Biochemist: The target is a GIY-YIG domain-containing protein from Gammaproteobacteria.

Target sequence: MTEPVIWQLYMVQTAAGALYTGITLDVIRRFRQHQQGTGAKALRGKGPLSLQYSSVVGSRAAASRLEYQVKQLTRGKKLQIIASQPASLADWLTQNG

Starting nanobody, numbered sequentially along the chain: DVQLVESGGGLVQPGGSLRLSCAASGFTSGILVMGWFRQAPGKEREFIGAIMLESGSKFYAVSEKGRFTISRDNSKNTLYLQMNSLRPEDTAVYYCAALADSRVTRVIEFYWGQGTLVTVSS

In silico complex, binder last:
Amino acid sequence: MTEPVIWQLYMVQTAAGALYTGITLDVIRRFRQHQQGTGAKALRGKGPLSLQYSSVVGSRAAASRLEYQVKQLTRGKKLQIIASQPASLADWLTQNG
Amino acid sequence: DVQLVESGGGLVQPGGSLRLSCAASGFTSGILVMGWFRQAPGKEREFIGAIMLESGSKFYAVSEKGRFTISRDNSKNTLYLQMNSLRPEDTAVYYCAALADSRVTRVIEFYWGQGTLVTVSS
């Protein structure tokens, strides 16, 4: 019996300080791919990388909506997410987004 | 070398108040955010609230009910947590945290204090 498919959202910081947001089924595996240069083109050569935030979301549709919302936030708001480490990003965005 | 030092923890009776302090030192890069977390026995660390140092904007956990207030003094190197109407479930180790930008690498890093124990019990 396979486990449920649960999408996660995460934020990675590059060596230059830029913040990258993504979604995936396995944050640890995806982050390793980014570190090894086999992940997103935008992150290649941008190391060392640092994983700053992750949370479970649920469906791919829900994760995609949150990803879009997070990508539209100012750097200050992204720092608030990182600093507060919310368990429910959806709730956080409803109240603070 | 970066340090965050909490103080002010102790034993307090239910309904009481306590004020925690966090002194920050050794930051050569700018501190972006300072805040408070807590960890109760057997639970995961929980965000309480923080302040954006540049703007002074404060933000609190979604679950926060208004009993806790964050403030800074004029030195900008000390953060406070005022805790009112304390309950036994507020018993936890309280951690000061800072999110700071390293001037050398420009990587945002979390810095943590050692924690101060707050016990709320009759």

All structures and outcomes here are computed predictions, with no experimental test behind them.

How does p.Phe59Tyr + p.Phe110Tyr in the nanobody fare?

Structural biologist: It is predicted to diminish binding greatly. In the starting binder, Phe59 in CDR2 rests against target Gln80, Ala83 and Ser84, and Phe110 in CDR3 against target Ile82 and Ala83. The variant has no reliable placement. An added hydroxyl may be costly to bury against this helical surface, but either change could be responsible.

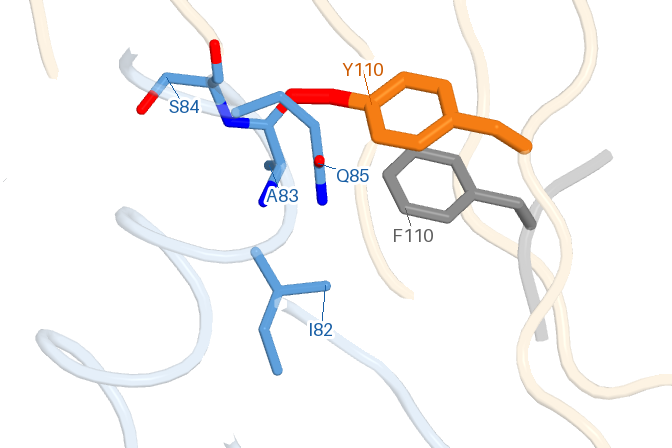
The p.Phe110Tyr change, with the old side chain in gray, the new in orange, and target Ile82, Ala83, Ser84 and Gln85 in blue. Only one of the repeated predictions is pictured each time, with dashes for its possible hydrogen bonds; the text counts only contacts that most of the models share.

Biochemist: What about p.Val33Leu + p.Ile108Gln?

Structural biologist: That variant is far inferior to the start by the score. Binder Val33 in CDR1 originally touches target Ala83. Binder Ile108 in CDR3 lies against target Gln13 and Leu79, while its backbone hydrogen-bonds to target Gln13 and Gln52. No dependable complex emerges, so crowding at 33 and lost hydrophobic contact at 108 are only possibilities.

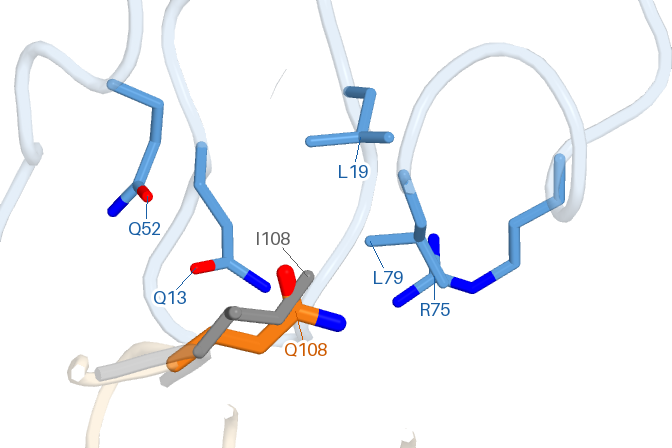
The p.Ile108Gln change beside target Gln13, Gln52 and Leu79.

Biochemist: And p.Arg106Tyr + p.Ile108Val?

Structural biologist: By the model, it is much less likely to bind than the start. Binder Arg106 in CDR3 hydrogen-bonds to the backbone of target Ala16. Tyrosine might not reproduce that bond, and the shorter valine might fall short of target Leu79, but the new contacts are too uncertain to tell.

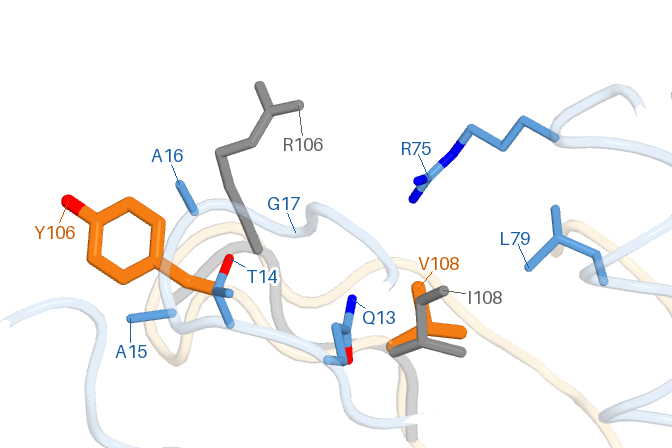
The p.Arg106Tyr + p.Ile108Val variant laid onto the earlier pose, near target Gln13, Ala16 and Leu79.

Biochemist: What happens with p.Arg106Gln + p.Ile108Glu?

Structural biologist: The pair is expected to reduce affinity sharply from the start, and no clear binding mode remains. It removes a positive charge and puts a negative one where isoleucine meets target Leu79. Taking water away from a carboxylate there is probably unfavorable.

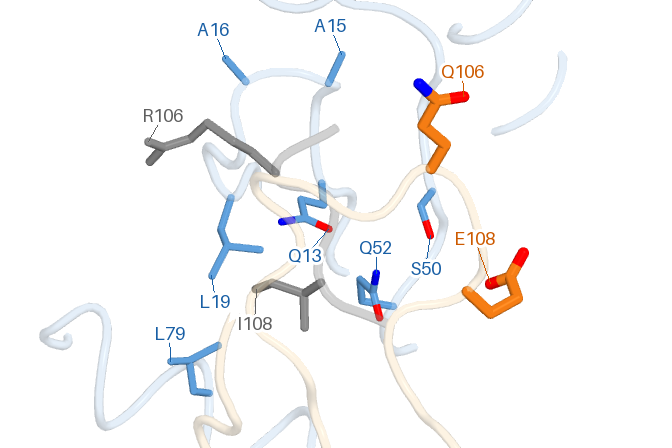
The p.Arg106Gln + p.Ile108Glu variant overlaid on the earlier pose, with target Gln13, Ala16, Gln52 and Leu79.

Biochemist: How does p.Arg106Glu + p.Val107Thr compare with the start?

Structural biologist: By the score it is far inferior. Binder Val107 only grazes target Gln13, Ala15, Ser50 and Gln52, so it has little packing to lose. Glutamate at 106 reverses the charge and cannot donate a side-chain hydrogen bond as arginine can. That may matter, though the variant cannot be placed well enough to check.

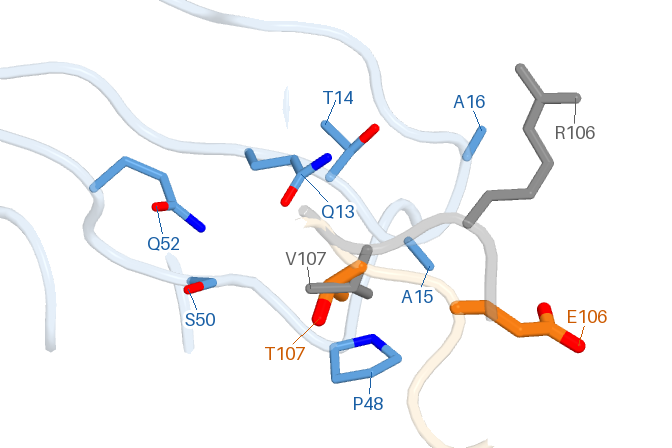
The p.Arg106Glu + p.Val107Thr changes near target Gln13, Ala16, Ser50 and Gln52.

Biochemist: What does p.Val33Leu + p.Ile108Glu do?

Structural biologist: It is predicted to diminish binding severely, so the start stays the best design so far. Hydrophobic contacts with target Ala83 and Leu79 are altered together, one by extra bulk and the other by charge. Without a trustworthy structure, neither effect can be singled out.

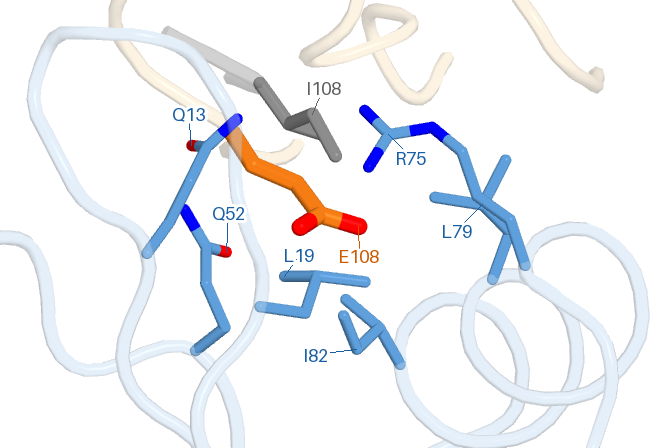
The p.Ile108Glu change superimposed on the earlier pose, among target Gln13, Gln52, Leu79 and Ile82.

Biochemist: And p.Val107Gln alone?

Structural biologist: That is expected to enhance affinity, and it becomes the best design so far. Where valine merely brushes the surface, glutamine settles against target Ser50 and hydrogen-bonds to the backbone of target Pro48. Its longer reach and terminal amide seem to suit this polar patch.

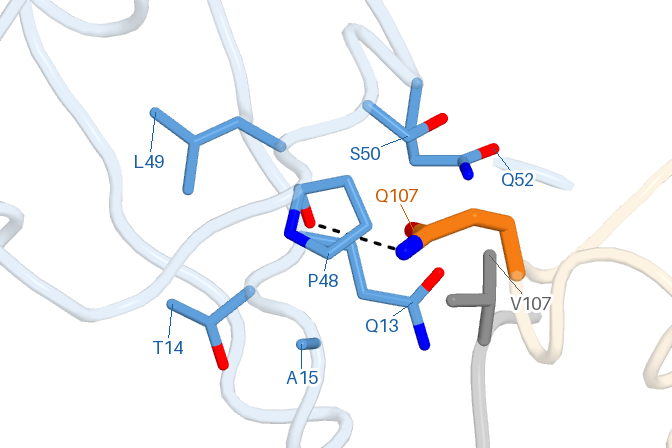
The p.Val107Gln change with target Gln13, Pro48, Ser50 and Gln52.

Biochemist: With Gln107 carried forward, what about p.Met52Asn + p.Ile108Leu?

Structural biologist: The model makes this variant less likely to bind. Binder Met52 in CDR2 covers target Gly76, Leu79 and Gln80, whereas asparagine only skims Gly76. Binder Leu108 keeps the backbone bonds and touches target Leu79, which Ile108 no longer does in the best design so far. Losing methionine's long, flexible side chain looks like the greater cost.

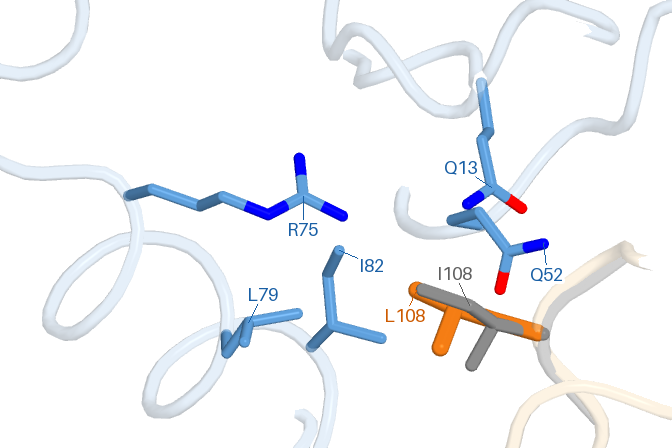
The p.Ile108Leu change beside target Gln13, Gln52 and Leu79.

Biochemist: How about p.Phe59Leu + p.Leu99Ile?

Structural biologist: It is far inferior by the score to the best design so far. There, binder Phe59 leans on target Gln80, and binder Leu99 in CDR3 on target Ile82 and Ala83. Both replacements remain hydrophobic, yet the docking becomes unreliable, suggesting that shape matters at one or both positions.

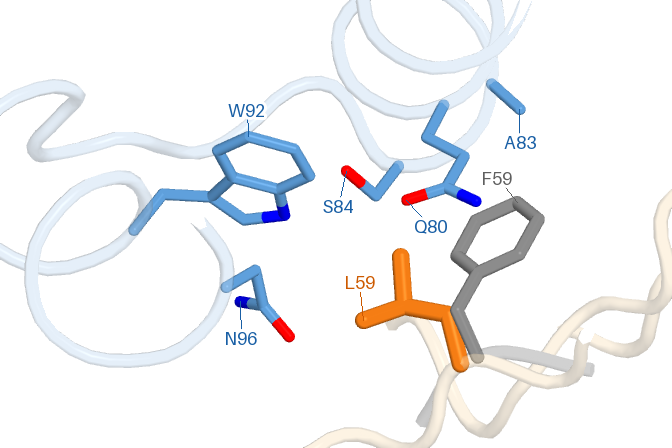
The p.Phe59Leu change near target Gln80, Ala83, Ser84 and Trp92.

Biochemist: What comes of p.Phe59Gln + p.Gln107Thr?

Structural biologist: A large reduction in affinity is expected. The binder gives up both the aromatic ring against target Gln80 and the amide that reaches target Pro48. Either loss could contribute, and the new side chains have no dependable positions.

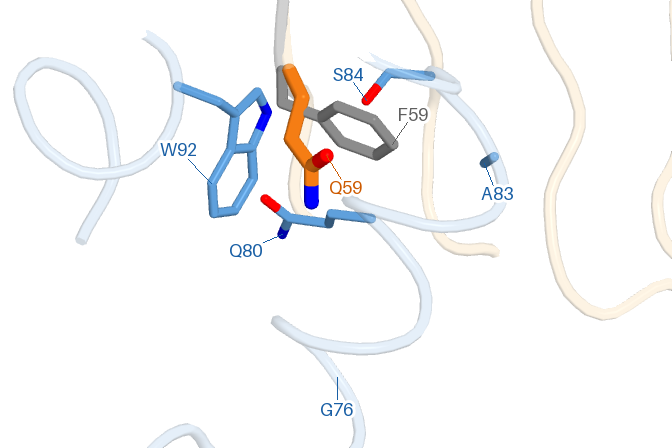
The p.Phe59Gln change laid onto the earlier pose, with target Gln80, Ala83 and Ser84.

Biochemist: And p.Phe59Pro + p.Leu99Phe?

Structural biologist: Binding is much less likely, by the model, which finds no convincing arrangement. Proline removes the aromatic contact with target Gln80 and may distort the binder's backbone. Phenylalanine might also fit differently from leucine against target Ile82 and Ala83.

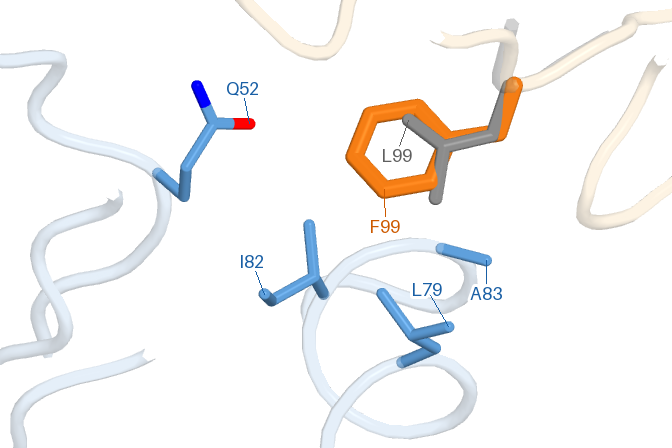
The p.Leu99Phe change facing target Leu79, Ile82 and Ala83.

Biochemist: What is the prediction for p.Leu99Lys + p.Phe110Met?

Structural biologist: It is predicted to diminish binding drastically. Lysine brings a charge to the nonpolar patch of target Ile82 and Ala83, while methionine replaces a ring now resting on target Ala83 and Gln85. Burying that charge is a plausible penalty, though the resulting interface is unresolved.

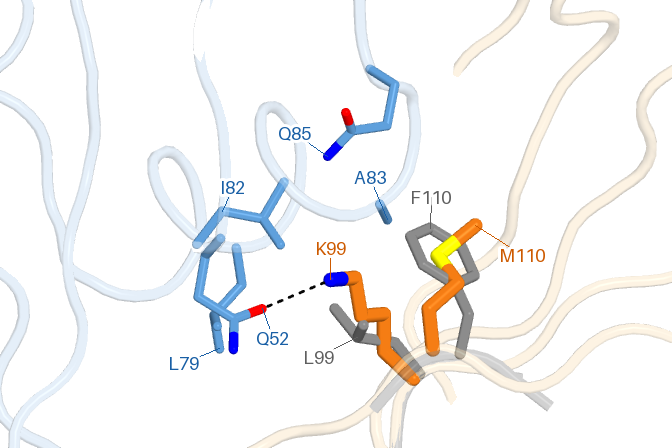
The p.Leu99Lys + p.Phe110Met changes beside target Ile82, Ala83 and Gln85.

Biochemist: Where does p.Val33Leu + p.Phe110Asp stand?

Structural biologist: By the score, it is greatly inferior, with no credible docked structure. Both original residues touch target Ala83, whose methyl group offers aspartate no polar partner. Leucine may crowd that spot, but it has no variant of its own to show this.

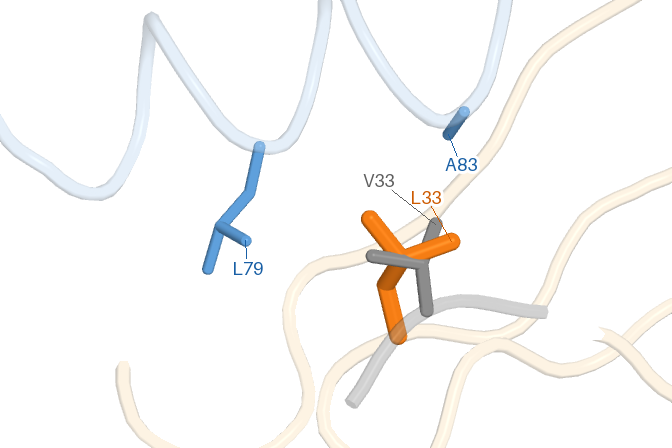
The p.Val33Leu change next to target Leu79 and Ala83.

Biochemist: What does p.Gln107Thr do by itself?

Structural biologist: It is expected to reduce affinity. Threonine still meets target Ser50 but loses the bond to target Pro48, presumably because it is too short. The decline is milder than with p.Phe59Gln added, which suggests that binder Phe59 matters in its own right.

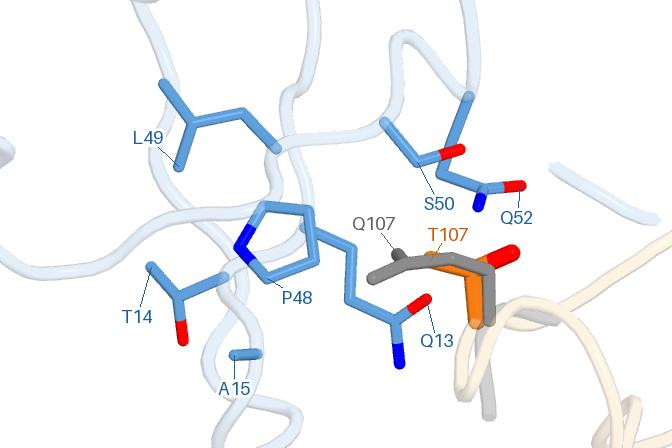
The p.Gln107Thr change with target Pro48, Ser50 and Gln52.

Biochemist: And p.Leu99Tyr + p.Phe110His?

Structural biologist: This variant is less likely to bind, by the model. Binder Tyr99 touches target Ala83 and hydrogen-bonds to its backbone, but leaves target Ile82. Binder His110 exchanges its packing for a bond to target Gln52. Elsewhere, binder Gln107 gains a bond to the backbone of target Gln13 and contact with Gln13 and Thr14, while binder Met52 loses target Gln80. The new hydrogen bonds apparently do not repay the lost packing.

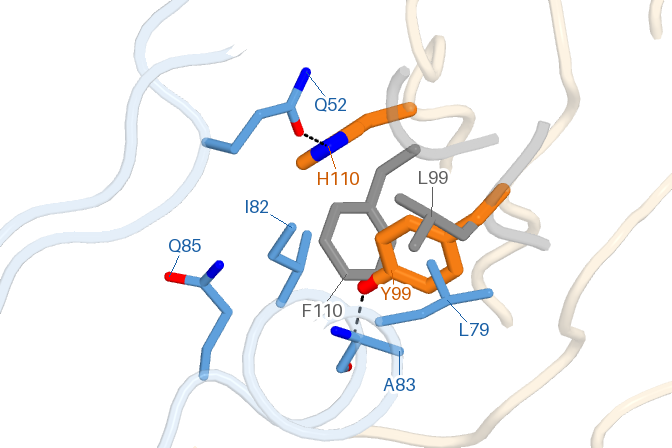
The p.Leu99Tyr + p.Phe110His changes among target Gln52, Ile82, Ala83 and Gln85.

Biochemist: How does p.Phe110Met fare alone?

Structural biologist: Predicted binding is about unchanged, and the change is not kept. Methionine holds on to target Ala83 while letting go of Gln85, so the ring seems dispensable. That points to lysine as the main problem in p.Leu99Lys + p.Phe110Met.

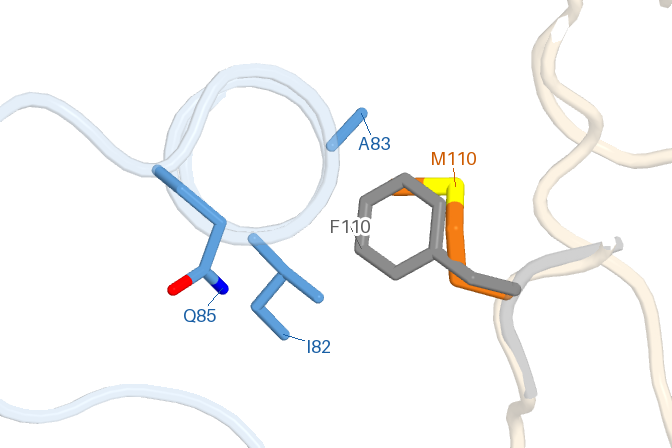
The p.Phe110Met change against target Ile82, Ala83 and Gln85.

Biochemist: What about p.Met52Asn + p.Phe59Ser?

Structural biologist: Affinity is expected to be heavily reduced. The two large CDR2 side chains together cover target Gly76, Leu79 and Gln80. Small polar replacements probably leave that helical face poorly covered, although the model cannot settle on a complex.

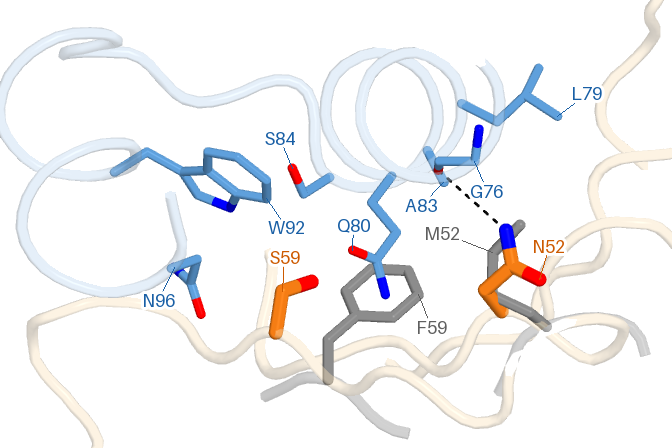
The p.Met52Asn + p.Phe59Ser changes near target Gly76, Leu79 and Gln80.

Biochemist: And p.Asp101Gln + p.Ile108Leu?

Structural biologist: The pair is predicted to boost binding and joins Gln107 in the best design so far. Binder Leu108 retains the backbone bonds and extends its packing from target Gln13 to Gln52, although binder Gln107 loses its bond to target Pro48. Binder position 101 in CDR3 sheds a negative charge but has no lasting target contact before or after, so contacts cannot explain any part it plays. Neither change can take sole credit.

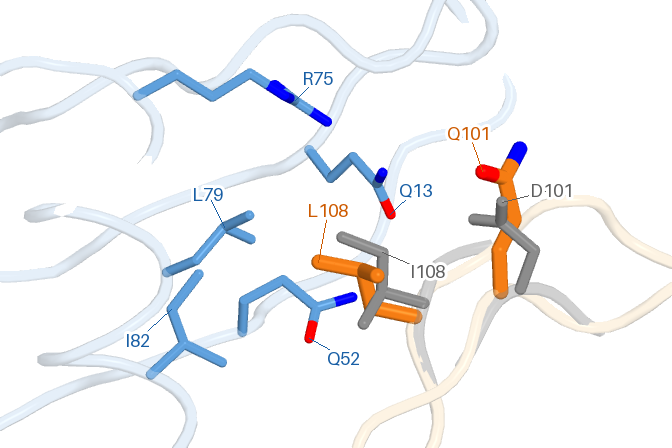
The p.Asp101Gln + p.Ile108Leu changes, with target Gln13, Gln52 and Leu79.

Biochemist: On that background, what does p.Gln107Val + p.Phe110Met do?

Structural biologist: It is superior by the score, and both changes are kept. Binder Val107 trades firm contact with target Ser50 for a light touch on Gln13, Ser50 and Gln52. Binder Met110 loses target Gln85 and only grazes Ala83. However, the backbone of binder Arg106 now hydrogen-bonds to target Gln13, and binder Leu108 reaches target Leu79. The loop may be seating better overall, and glutamine may have had little left to offer without its bond to target Pro48.

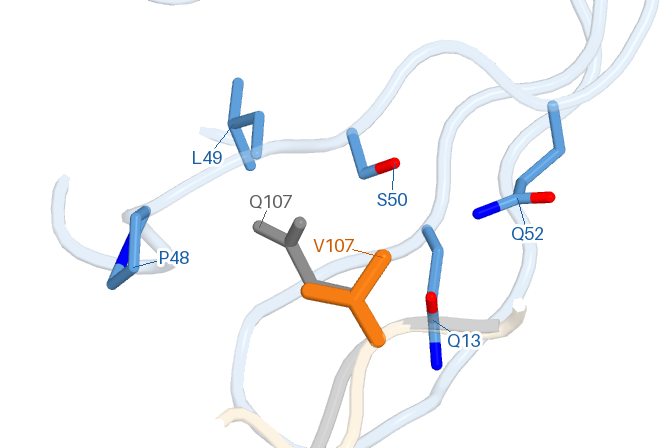
The p.Gln107Val change beside target Gln13, Pro48, Ser50 and Gln52.

Biochemist: Which design is best overall?

Structural biologist: That last variant, which the model makes far more likely to bind than the start. With position 107 back to valine, its net changes are p.Asp101Gln + p.Ile108Leu + p.Phe110Met.

Final sequence: DVQLVESGGGLVQPGGSLRLSCAASGFTSGILVMGWFRQAPGKEREFIGAIMLESGSKFYAVSEKGRFTISRDNSKNTLYLQMNSLRPEDTAVYYCAALAQSRVTRVLEMYWGQGTLVTVSS

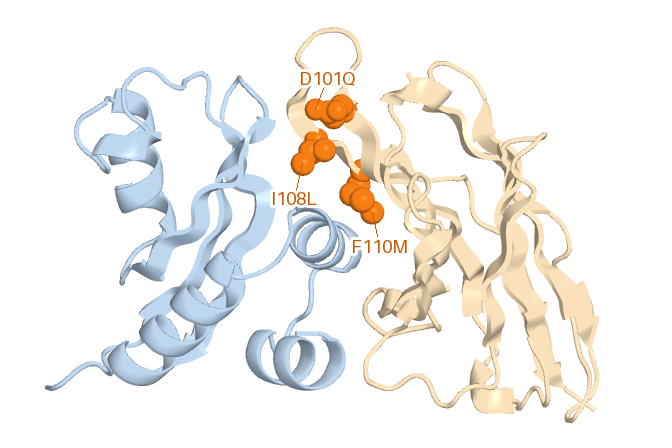
The whole final complex, with the target in pale blue, the binder in pale orange and the side chains that differ from the start as orange spheres.

Biochemist: So what does this target want from a binder?

Structural biologist: The predictions favor hydrophobic cover over its helical face from Gly76 to Ser84. Binder Met52, Phe59 and Leu99 supply it with a long flexible chain, an aromatic ring and a branched aliphatic group. Binder Leu32, Val33 and framework Phe47 complete the patch, while framework Val62 meets target Gln95.

They also favor a CDR3 backbone that hydrogen-bonds to target Gln13 and Gln52, with binder Arg106 retained and leucine at 108 reaching target Leu79. Binder position 110 accepts phenylalanine or methionine, and the choice of glutamine or valine at 107 appears to depend on its neighbors. Mostly on the evidence of paired changes, they disfavor charged or polar side chains at 99, 108 and 110, extra bulk at 33, a short polar residue at 52, replacing Phe59, and giving up packing merely to add hydrogen bonds.